# Side-chain swaps in a nanobody against an intein domain protein

The target was a bacterial intein C-terminal splicing domain-containing protein.

Target sequence: MDYYQIPSLSSVYLEDSYVLAIHEHDDRLVFDLDVVLTENHPFYNQPKEGEQYCYKRALLRFSGVSYIEWVHRRFVKFTDAAGESDYGNIDVFSKEGDCCALAGDWGEVKVKCSTIELTFVDYD

Starting nanobody, numbered sequentially along the chain: EVQLVESGGGLVQAGGSLGLSCSASGLTFSNYRMGWYRQAPGKQREFVARISIAGYAVYADTVKGRFTISRDNAKNTVYLQMNSLKPEDTAVYYCSSPARGSPDYWGQGTLVTVSS

Every structure and outcome described here was computed, and none was measured.

## Trial 1: R33W, R50I and S52G

With R33W in CDR1 and R50I and S52G in CDR2, the binder was predicted to hold the target more weakly. Neither design could be placed reliably on the target, so contacts offered no explanation. The starting design remained the running best.

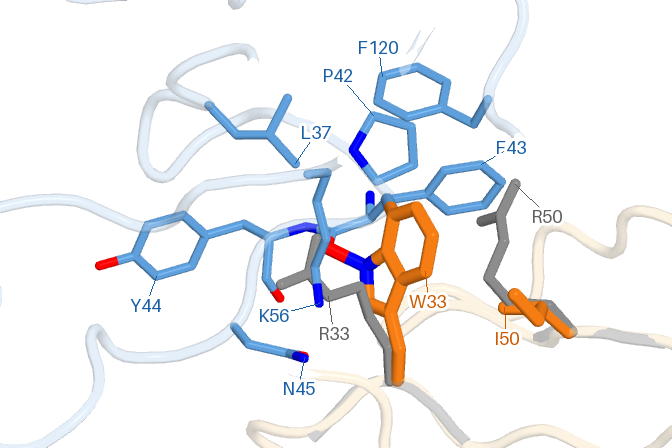
R33W and R50I near target Phe43, Tyr44 and Phe120, with the old binder overlaid on the new pose, old side chains in gray, new ones in orange and target residues in blue. The close-ups each come from a single predicted structure, whose polar contacts are dashed; the text follows the consensus of the predictions, so the two can differ.

## Trial 2: A54G

The CDR2 swap A54G impaired predicted binding and was dropped. It removed a methyl group, but with the binding geometry still uncertain, the loss could not be traced to a contact.

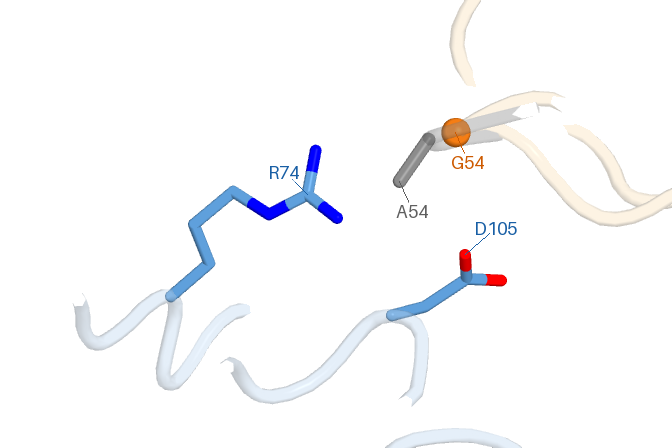
A54G beside target Arg74 and Asp105.

## Trial 3: Y56H

The binder carrying Y56H in CDR2 underperformed the running best in modelled binding. Histidine offered a smaller, more polar ring, but again there was no dependable complex to interpret.

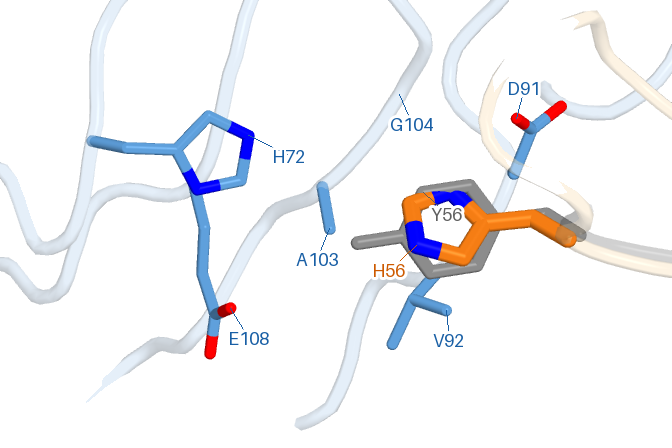
Y56H near target Asp91, Val92, Ala103 and Gly104.

## Trial 4: I53R, G101R and D104N

Between the running best and a variant with I53R in CDR2 and G101R and D104N in CDR3, the variant was by far the better predicted binder. All three swaps were carried forward.

A well-defined complex now emerged. Binder Arg53 lay against target Phe78 and Asp105, formed salt bridges with Asp86 and Asp105, and hydrogen-bonded to Asp105 through its backbone. Binder Arg101 paired with target Asp34 and Glu51 and rested on Tyr55, while binder Asn104 hydrogen-bonded to the backbone of target Ala81. Adding positive charge and removing negative charge plausibly suited this acidic surface, although no swap could be credited individually.

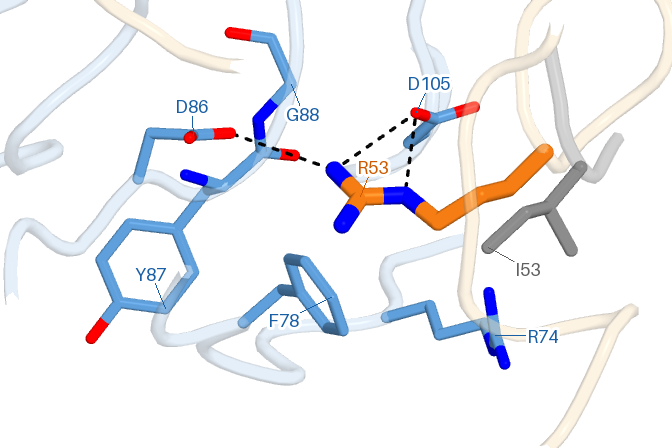
I53R among target Phe78, Asp86 and Asp105.

## Trial 5: A54K

Had A54K been adopted, the target would have been held far more weakly, according to the prediction. Binder Lys54 kept alanine's backbone hydrogen bond to target Asp105 and added packing there, but the binder shifted. Its Arg53 stopped packing against target Asp105, and its Arg33 left target Tyr18 for Glu15 and Asp16. The long side chain may have disturbed the fit despite its complementary charge.

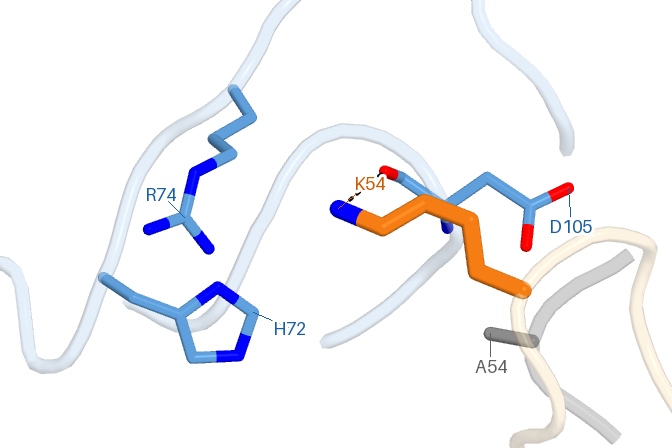
A54K near target His72, Arg74 and Asp105.

## Trial 6: Y32F, S52Y and A99R

Together, Y32F, S52Y and A99R, one in each CDR, greatly impaired computed binding. In the running best, binder Tyr32 leaned on target Phe78, binder Ser52 hydrogen-bonded to target Asp105, and binder Ala99 contacted target Tyr18 and Asp80. The variant had no reliable placement. Crowding at the two small positions was a possible cause.

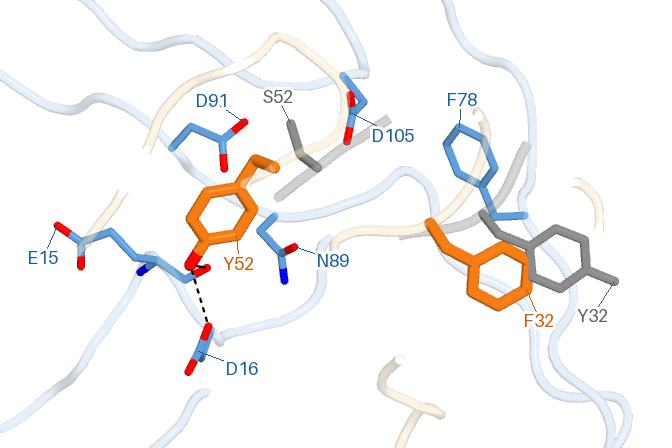
S52Y and Y32F with target Phe78, Asp91 and Asp105.

## Trial 7: R33L, R101K and N104L

The binder carrying R33L, R101K and N104L fell far short of the running best in predicted binding, and its position became uncertain. Leucine could reproduce neither the salt bridge from binder Arg33 to target Asp86 nor the hydrogen bond from binder Asn104 to target Ala81. Binder Lys101 kept the charge but lacked arginine's broad hydrogen-bonding group. Any of these changes could have contributed.

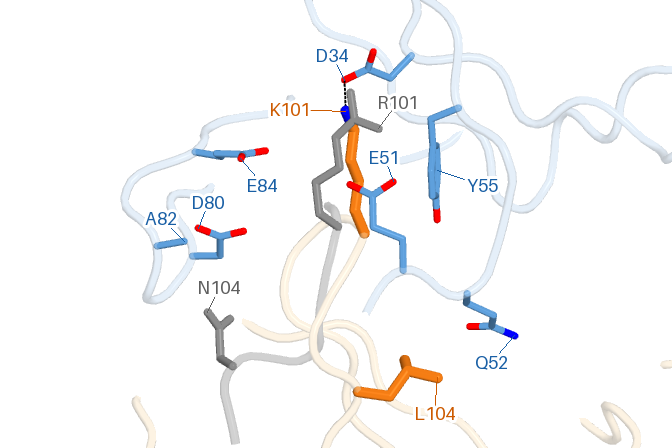
R101K and N104L near target Asp34, Glu51, Tyr55 and Asp80.

## Trial 8: Y32L, S52R and N104M

Of the running best and the variant with Y32L, S52R and N104M, the running best was expected to bind far better. The swaps removed the ring that met target Phe78 and the polar groups that bonded to target Asp105 and Ala81. No trustworthy complex remained to show which mattered.

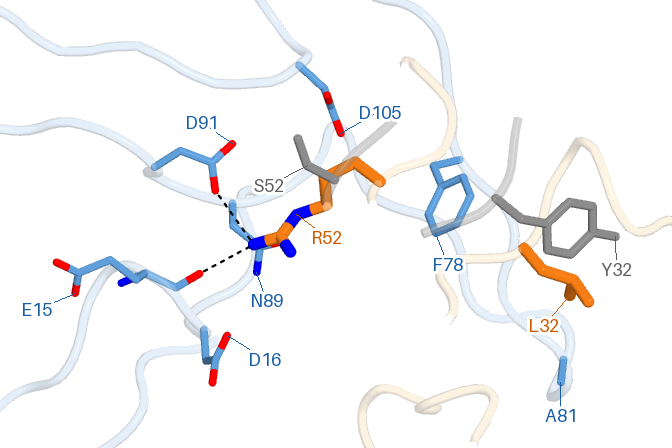
S52R and Y32L with target Phe78, Ala81 and Asp105.

## Trial 9: N31D, R53P and R101G

Adopting N31D, R53P and R101G was predicted to loosen the hold on the target greatly. Binder Asn31 in CDR1 had only grazed target Phe78, whereas the arginines had paired with target Asp86, Asp105, Asp34 and Glu51. The variant found no clear placement, perhaps because losing them and adding an acid spoiled the charge match.

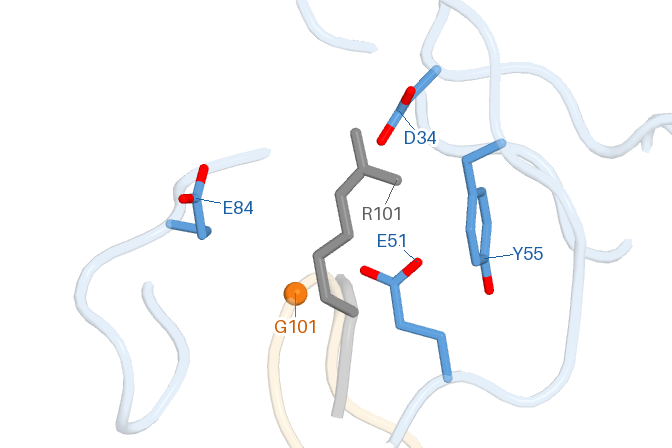
R101G near target Asp34, Glu51, Tyr55 and Glu84.

## Trial 10: R53P

R53P alone severely impaired modelled binding. Binder Pro53 still lay against target Phe78 and Asp105, but the salt bridges to Asp86 and Asp105 vanished, as did the backbone hydrogen bond. Proline has neither a charge nor a backbone NH, and packing apparently could not replace them.

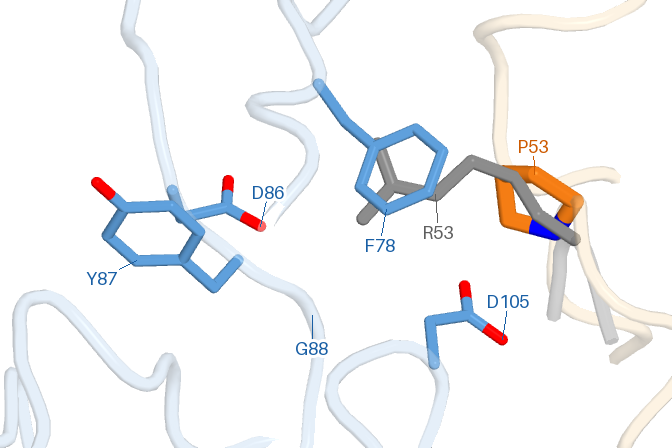
R53P among target Phe78, Asp86 and Asp105.

## Trial 11: R33E

The binder carrying R33E trailed the running best by a wide margin in predicted binding. Binder Arg33 had rested on target Tyr18 and paired with Asp86, whereas the variant could not be positioned with confidence. A glutamate facing the target's carboxylates probably turned attraction into repulsion.

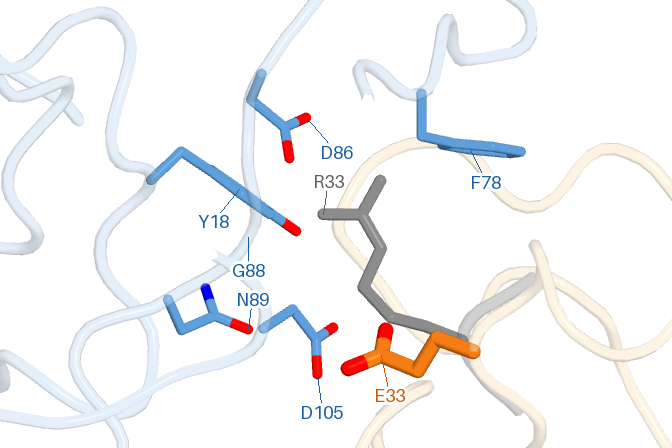
R33E near target Tyr18, Asp86 and Asn89.

## Trial 12: S102T

Between the running best and the CDR3 variant S102T, neither was clearly the better predicted binder, so serine stayed. Either residue merely brushed target Gly50, which suggested that the extra methyl group had little to engage. Elsewhere, binder Arg100 gained a hydrogen bond to the backbone of target Ser85, while binder Arg50 lost its bond to target Asn89.

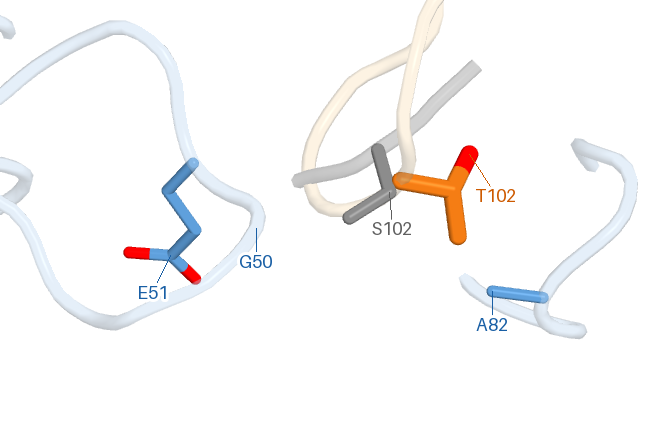
S102T beside target Gly50, Glu51 and Ala82.

## Trial 13: A54G

With A54G made in the current running best, the target was predicted to be held more tightly, and the swap was kept.

Binder Gly54 preserved the backbone hydrogen bond to target Asp105 as the binder shifted. Binder Asn31 and Tyr32 settled against target Thr79 and Ala81, respectively. Binder Arg33 left target Tyr18 and bonded to the backbone of Glu15, while binder Arg50 lost its bonds to target Glu15 and Asp16. Glycine's small size and flexibility may have allowed this seating, consistent with the cost of lysine. The same swap had hurt in trial 2, so its benefit apparently depended on the swaps from trial 4.

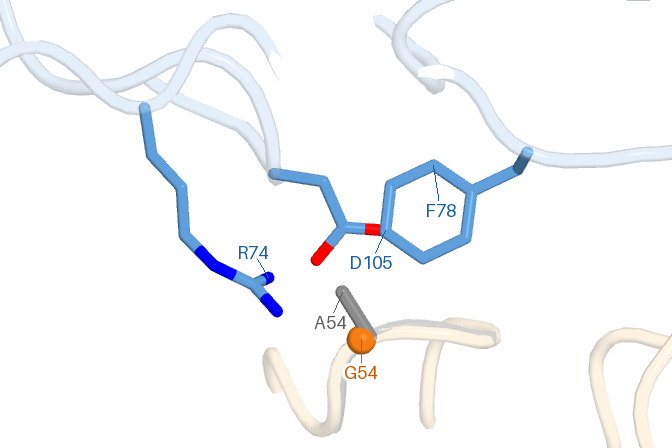
A54G near target Arg74, Phe78 and Asp105, with the old binder overlaid on the new pose.

## Trial 14: A99L

A99L in CDR3 sharply reduced computed binding. Binder Ala99 had lightly touched target Tyr18, Tyr55 and Ala81, but leucine made no lasting contact. The newly gained packing of binder Asn31 and Tyr32 disappeared, along with a hydrogen bond from binder Arg53 to the backbone of target Thr79. The added bulk may have unsettled the neighboring loops.

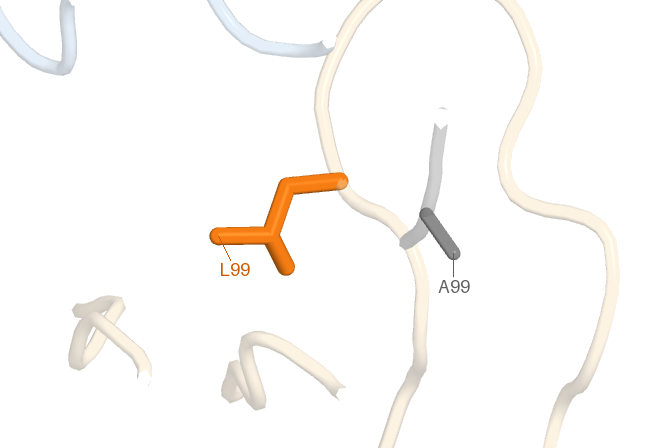
A99L, with the old binder overlaid on the new pose and no target residue near enough to draw.

## Trial 15: S52G

The binder carrying S52G outperformed the running best in predicted binding and replaced it. Serine's hydrogen bond to target Asp105 was lost, yet the backbones of binder Arg53, Gly55 and Tyr56 gained bonds to that same residue. Removing the side chain probably let CDR2 close around the carboxylate. In trial 1, any such benefit may have been masked by the accompanying swaps or the lack of a settled interface.

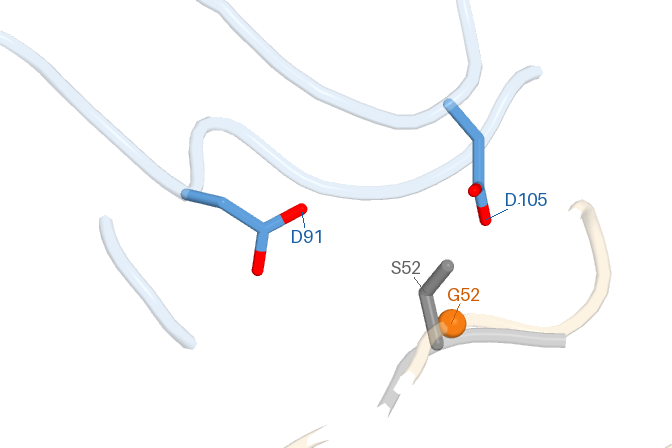
S52G beside target Asp91 and Asp105.

## Trial 16: N31S, G52S and R100K

Of the running best and the variant with N31S, G52S and R100K, the running best was much the stronger modelled binder.

Binder Ser31 lost asparagine's hydrogen bond to the backbone of target Asp80. Binder Ser52 regained its bond to target Asp105 but undid a favorable swap. In CDR3, binder Lys100 kept the salt bridge to target Asp34 and lost those to Asp80 and Asp86, perhaps because an amine spans carboxylates less readily than a guanidinium group. The loss could not be apportioned among the swaps.

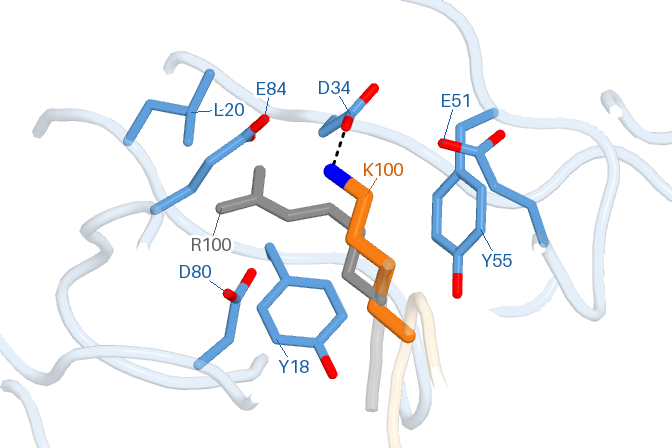
R100K among target Tyr18, Asp34, Tyr55 and Asp80.

## Trial 17: R50L, Y56Q and V58I

With the CDR2 swaps R50L, Y56Q and V58I, the target was expected to be held far more weakly. Binder Arg50 had formed a salt bridge with target Asp91, which binder Val58 also touched. Binder Tyr56 had lain across target Asp91, Val92, Ala103, Gly104 and Asp105. The variant lacked a dependable placement, possibly through loss of the charge, the ring or both.

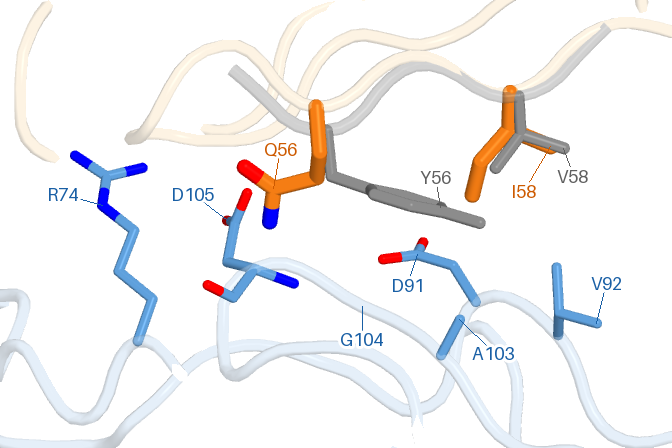
Y56Q and V58I near target Asp91, Val92 and Ala103, with the variant overlaid on the earlier design's pose.

## Trial 18: R53P

R53P, now flanked by glycines, greatly impaired predicted binding. Proline stayed against target Phe78 but gave up the salt bridge to Asp86 and the hydrogen bonds to Thr79 and Asp105. New contacts from binder Arg100 to target Asp80 and Glu84 evidently did not compensate, again pointing to the polar bonds of binder Arg53.

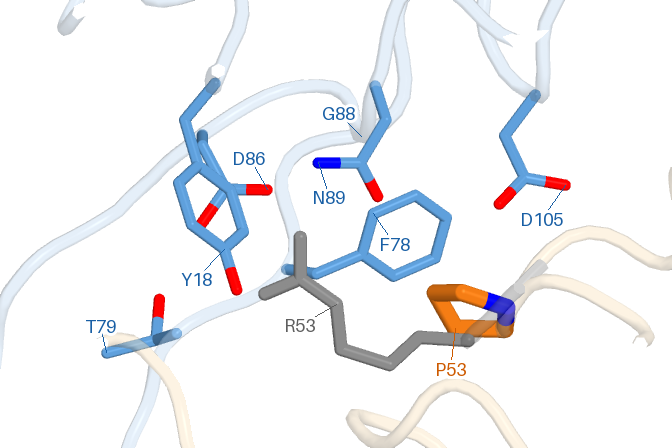
R53P among target Phe78, Thr79, Asp86 and Asp105.

## Trial 19: N31Y

The binder carrying N31Y roughly matched the running best in computed binding and was not adopted. Binder Tyr31 extended asparagine's packing on target Thr79 and Asp80 to Ala81, but lost the hydrogen bond to the Asp80 backbone. Binder Arg100 exchanged a salt bridge with target Asp86 for one with Glu84. Gains and losses appeared to cancel.

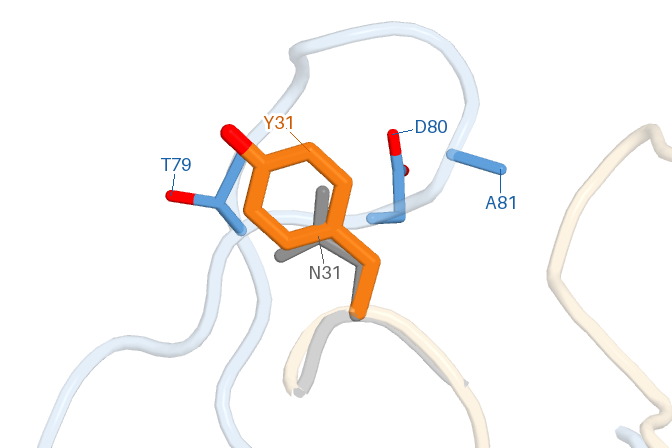
N31Y beside target Thr79, Asp80 and Ala81.

## The resulting design and what the target favors

The best design overall came from trial 15. It carried S52G, I53R, A54G, G101R and D104N, formed a confidently modelled interface, and was predicted to bind far better than the start.

Final sequence: EVQLVESGGGLVQAGGSLGLSCSASGLTFSNYRMGWYRQAPGKQREFVARIGRGGYAVYADTVKGRFTISRDNAKNTVYLQMNSLKPEDTAVYYCSSPARRSPNYWGQGTLVTVSS

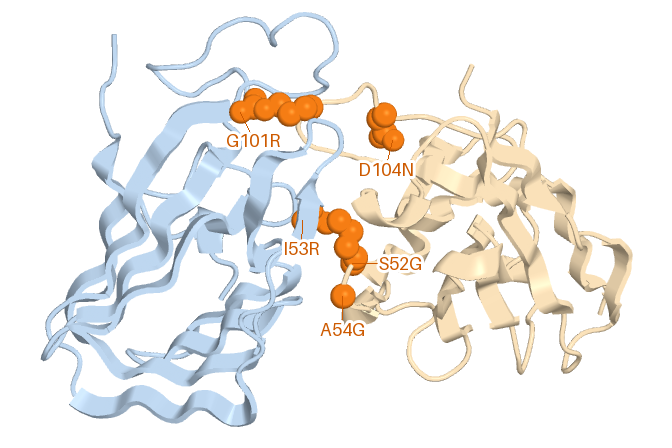
The whole final complex, with the target in pale blue, the binder in pale orange and side chains that differ from the start as orange spheres.

The predictions favored arginines placed against the target's acidic residues. Binder Arg33 met target Asp16 and Asp91, and binder Arg53 met target Asp86 while lying on Phe78. Single swaps supported both positions. Binder Arg100 engaged target Asp34, Asp80 and Asp86, binder Arg101 engaged target Asp34, Glu51 and Glu84, and binder Arg50 and the ring of Tyr56 covered the area around target Asp91. These positions were changed only in combinations, so their individual worth was less certain.

Once that interface was established, the predictions also favored glycine at binder positions 52 and 54, where the CDR2 backbone gripped target Asp105, and a small residue at binder position 99. Binder positions 31 and 102 tolerated tyrosine and threonine, respectively, without benefit. The predictions disfavored an acid at binder position 33, proline at 53, and bulk at 54 or 99. Even on this acidic target, added positive charge appeared to help only where the side chain fitted.